# Design review: a minibinder against a bacterial SH3 domain-containing protein

The target, from a bacterial SH3 domain-containing protein: MESKEMTATRKESVIGLVSNCANLRVRKEPDDKAEVLGTIPVDTEVMIEEDEPSSEFYKVFTASGLEGFCMKQFITV

The starting minibinder: SPARDSAIVARASRSTARFIKAVHRGELGASSGDVEAVIRDAERVLRETPGASARLRSRLQVLLRWLRELLALVRRREQ

The binder lays helices 1 and 3 across the target's strands and adjoining loops. The site combines the target's hydrophobic I15, M47 and F61 with its acidic E12, E45, E49 and E67, and a turn at A63 and S64.

All structures and binding effects described here are computed, not measured. Each variant changes the reference, meaning the best design so far, which is initially the starting sequence.

## 1. A10G

Binder A10, in helix 1, only grazes target E12. With A10G, the complex is predicted to stay about as stable as before. Glycine makes no lasting contact, suggesting that the lost methyl group contributes little. Binder R25 gains a salt bridge to target E49, without evident benefit.

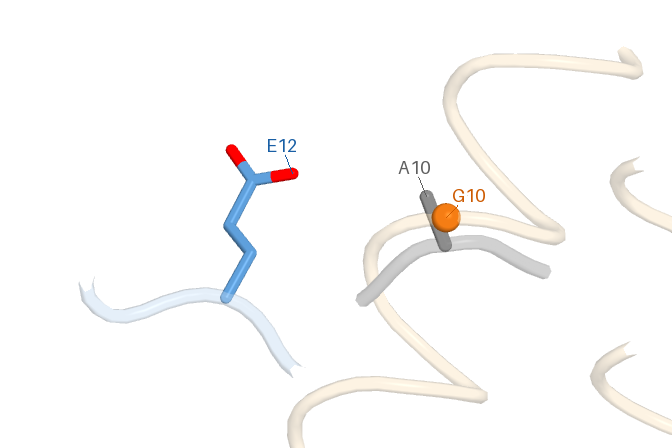
A10G beside target E12, with the old side chain gray, the new one orange and target residues blue. Only one of the repeated predictions is pictured each time, with dashes for its possible hydrogen bonds; the text goes by what most predictions agree on, which may be fewer bonds.

## 2. R65M

Binder R65, in helix 3, forms a salt bridge with target E45. Under R65M, predicted affinity holds steady. Methionine finds no consistent partner, while binder R25 again pairs with target E49. The bridge at position 65 seems dispensable, unless the new pairing compensates.

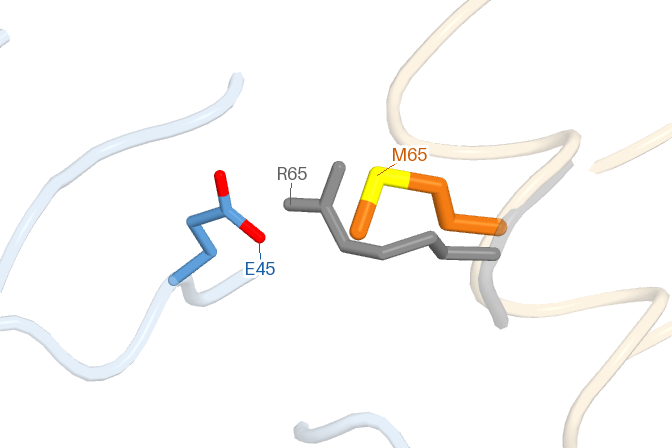
R65M beside target E45.

## 3. W66V

Binder W66, in helix 3, lies against target E45, V46, M47, F61, T62 and A63. After W66V, the computed affinity is far lower. No reliable binding pose emerges, probably because a small, branched valine cannot span the surface that the indole ring covers.

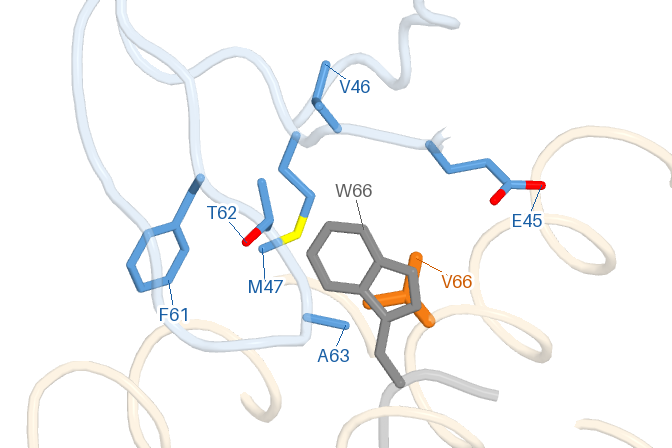
W66V with target E45, V46, M47, F61, T62 and A63.

## 4. E69D

Binder E69, in helix 3, brushes target A63. With E69D introduced, modelled affinity is essentially unchanged. Aspartate keeps both the charge and the marginal contact, so the shorter reach appears unimportant.

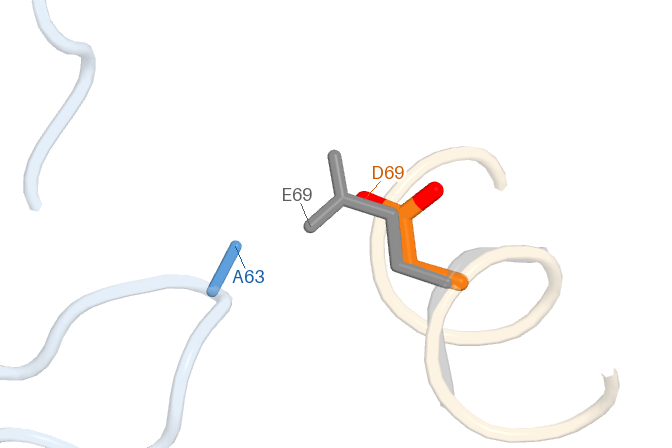
E69D beside target A63.

## 5. R65P

Proline replaces binder R65, the partner of target E45. Relative to the reference, R65P lowers predicted affinity. Proline makes no lasting contact, but neither does the tolerated methionine. The likelier cost is distortion of helix 3, since proline lacks the amide hydrogen needed for helical hydrogen bonding.

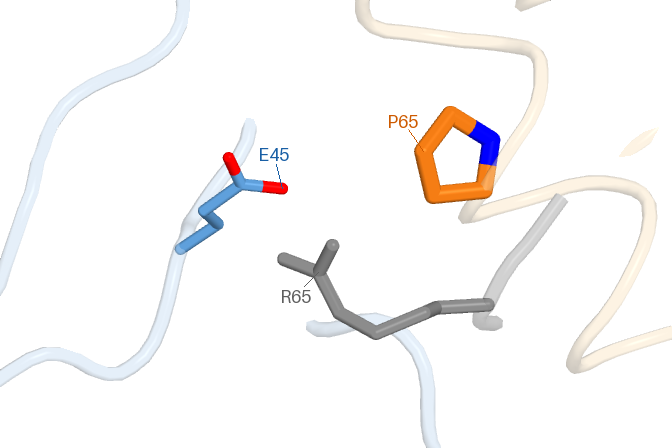
R65P beside target E45.

## 6. R14K

Binder R14, in helix 1, rests against target K11 and E12 and forms a salt bridge with the latter. Following R14K, the modelled complex remains about as strong. Lysine holds no steady contact, but the pose shifts and binder A17 meets target F61, which may offset the loss.

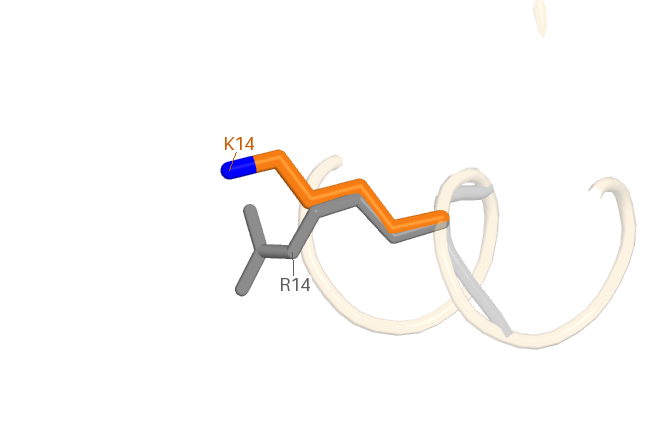
R14K, with the old binder laid onto the new pose and no target residue near enough to draw.

## 7. L63A

Binder L63, in helix 3, sits against target M47. Under L63A, predicted affinity goes down. Alanine no longer reaches the target, which probably leaves a gap in the hydrophobic packing around that methionine.

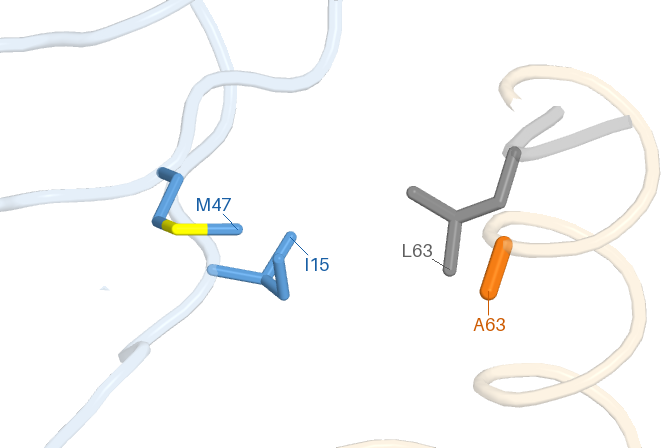
L63A with target I15 and M47.

## 8. K21E

Binder K21, in helix 1, forms a salt bridge with target E49 and leans on target F61. After K21E, affinity is expected to be much lower. The binder has no dependable pose, plausibly because the charge reversal turns attraction to E49 into repulsion.

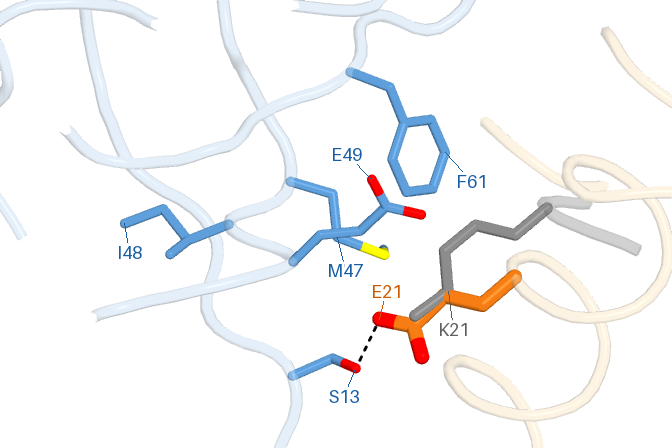
K21E with target residues including M47, E49 and F61.

## 9. R59Y

Binder R59, in helix 3, contacts target I15. With R59Y introduced, predicted affinity rises. Tyrosine covers target S13, V14 and I15, and its ring likely suits this partly nonpolar patch better than a charged side chain. The bridge from binder R25 to target E49 also appears, though it brings no gain in variants 1 and 2. This variant becomes the reference.

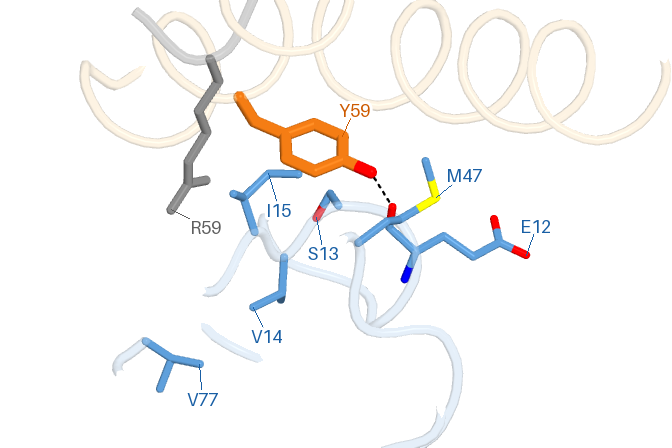
R59Y with target residues including S13, V14, I15 and M47.

## 10. R55F

Binder R55, in helix 3, makes only glancing contact with target V14. Against the new reference, R55F lowers computed affinity. Phenylalanine merely skims target S13, and the contacts do not explain the decline.

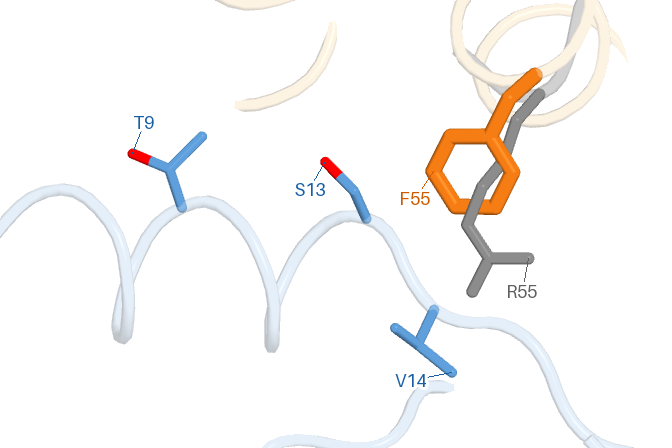
R55F with target T9, S13 and V14.

## 11. R65F

Phenylalanine replaces binder R65, which still pairs with target E45. Owing to R65F, the complex is predicted to weaken greatly. The ring finds no stable contact, binder V62 loses target I15, and binder W66 loses its hydrogen bond and packing with target E45. Since methionine is tolerated in the starting design, the rigid ring may be disturbing its neighbors.

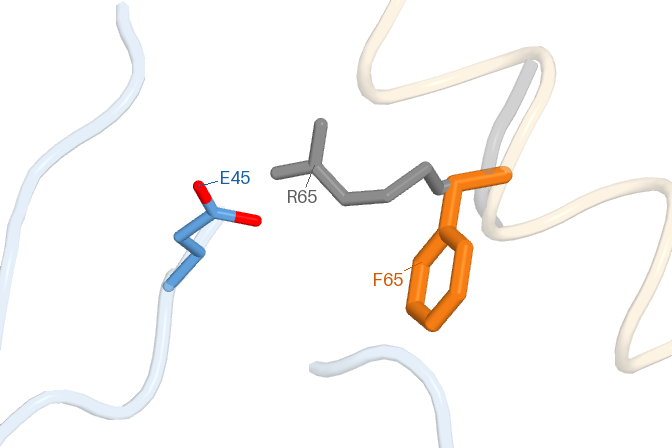
R65F beside target E45.

## 12. W66I

In the current reference, binder W66 covers target E45 to M47 and F61 to A63, and also hydrogen-bonds to E45. Under W66I, modelled affinity drops sharply. No trustworthy pose results. As with valine, hydrophobicity alone seems unable to replace the broad, flat ring.

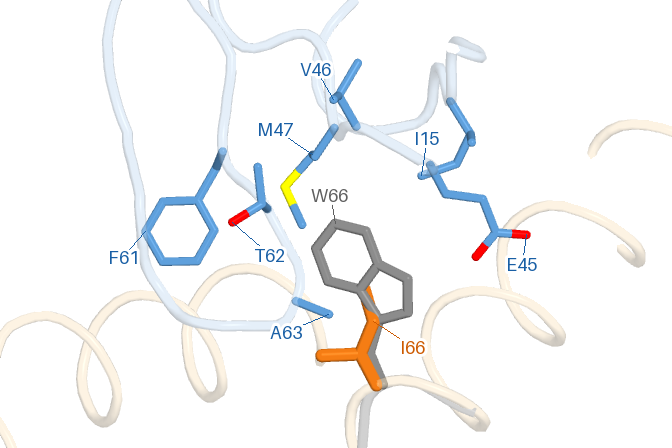
W66I laid onto the earlier design's pose, with target residues including E45, M47 and F61.

## 13. K21E

This mutation recurs with Y59 present, where binder K21 touches target M47 and F61 and pairs with E49. After K21E, predicted affinity is again far lower. The pose cannot be placed with confidence, so the tyrosine apparently cannot offset an acid facing target E49.

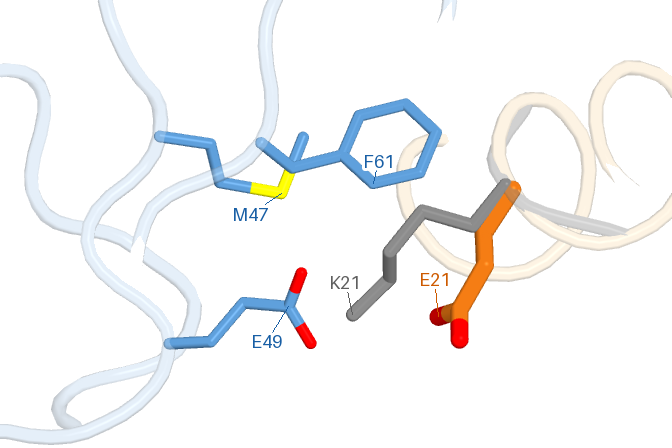
K21E laid onto the earlier design's pose, with target M47, E49 and F61.

## 14. W66R

Arginine replaces binder W66, whose contacts include target E45, M47 and F61. With W66R introduced, computed affinity falls steeply. No convincing pose is found. Arginine is long and could in principle pair with E45, but it is probably a poor cover for the nonpolar surface.

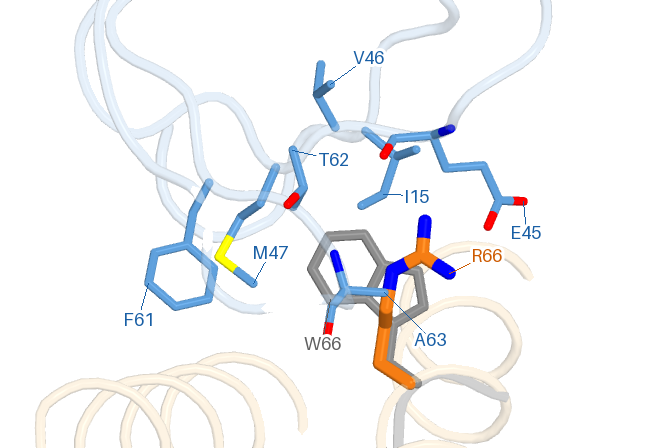
W66R laid onto the earlier design's pose, with target residues including E45, M47 and F61.

## 15. H24R

Binder H24, in helix 1, nestles against target F61, S64 and G65 and hydrogen-bonds to the backbone of A63. Compared with the reference, H24R greatly lowers predicted affinity. Arginine keeps these contacts and adds a backbone hydrogen bond to target S64, while binder W66 loses its hydrogen bond to target E45. The contacts hardly explain so large a loss, though arginine's length or charge may suit the turn poorly.

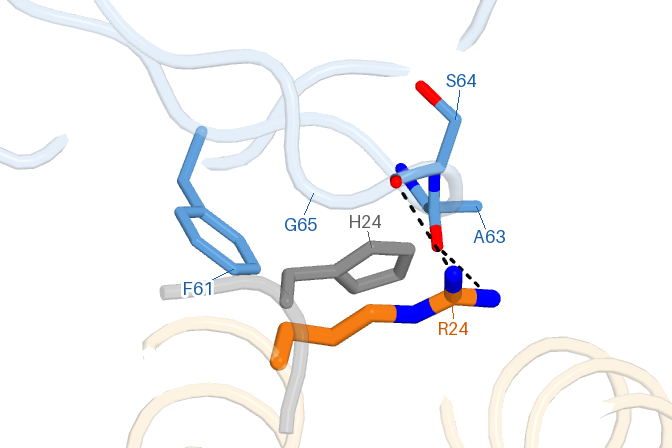
H24R with target F61, A63, S64 and G65.

## 16. A17F

Binder A17, in helix 1, touches target M47. Owing to A17F, the modelled complex strengthens. Phenylalanine reaches target M47, E49 and F61, and binder Y59 and V62 now meet M47 too. Binder K21 loses target M47, and binder R25 its bridge to target E49, but fuller hydrophobic packing likely outweighs both losses. This variant, which also carries R59Y, becomes the reference.

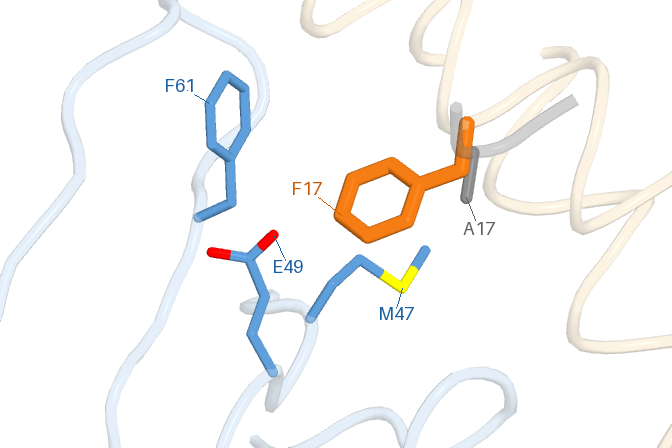
A17F with target M47, E49 and F61.

## 17. H24N

Binder H24 now hydrogen-bonds to the backbone of target A63 and S64 while touching F61, S64 and G65. Under H24N, predicted affinity goes down markedly. Asparagine retains only the G65 contact, and binder W66 loses target V46. Together with H24R, this suggests that the turn needs histidine's shape as well as its polarity.

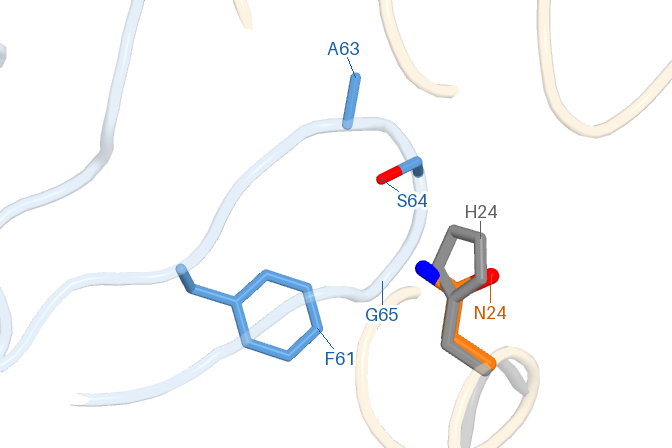
H24N with target F61, A63, S64 and G65.

## 18. Y59L

Binder Y59 lies along target S13, V14, I15 and M47 and hydrogen-bonds to the backbone of E12. After Y59L, the expected affinity is about the same. Leucine keeps only I15 and M47, while binder R14 loses its packing with target E12, and binder V62 with target M47. Nonpolar contact thus seems to matter more here than the hydrogen bond. The reference retains tyrosine.

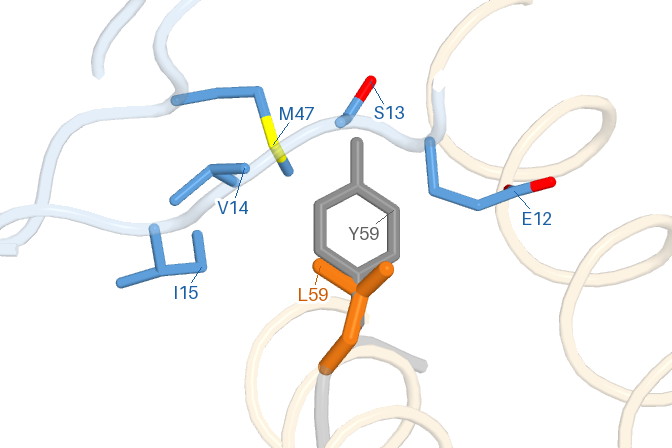
Y59L with target E12, S13, V14, I15 and M47.

## The final design and what the target wants

The best design is variant 16, which combines R59Y and A17F and is predicted to bind far better than the start.

Its sequence: SPARDSAIVARASRSTFRFIKAVHRGELGASSGDVEAVIRDAERVLRETPGASARLRSYLQVLLRWLRELLALVRRREQ

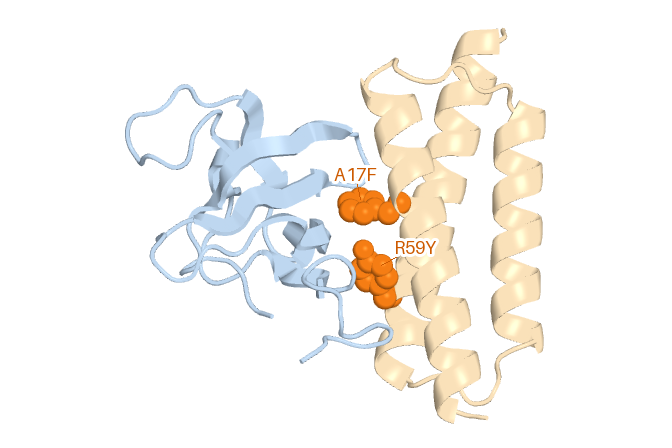
The final complex, with the target pale blue, the binder pale orange and the side chains that differ from the start as orange spheres.

The predictions favor a binder that covers target I15, M47 and F61 with large hydrophobic side chains. On the binder, that means tryptophan at 66, phenylalanine at 17, leucine at 63, and tyrosine or leucine at 59. Beside this patch, they favor lysine at binder position 21, facing target E49, and histidine at 24, against the backbone of target A63 and S64.

The margins appear more forgiving. The binder mutations A10G, R14K, R65M and E69D each leave predicted affinity about level, even though R14K and R65M remove salt bridges.

The predictions argue against replacing binder W66 or H24, shrinking L63 to alanine, or placing an acid at 21. They also disfavor proline at binder position 65 and phenylalanine at 55 or 65. In this series, an added aromatic ring is favored only where it lies firmly against the target's nonpolar surface.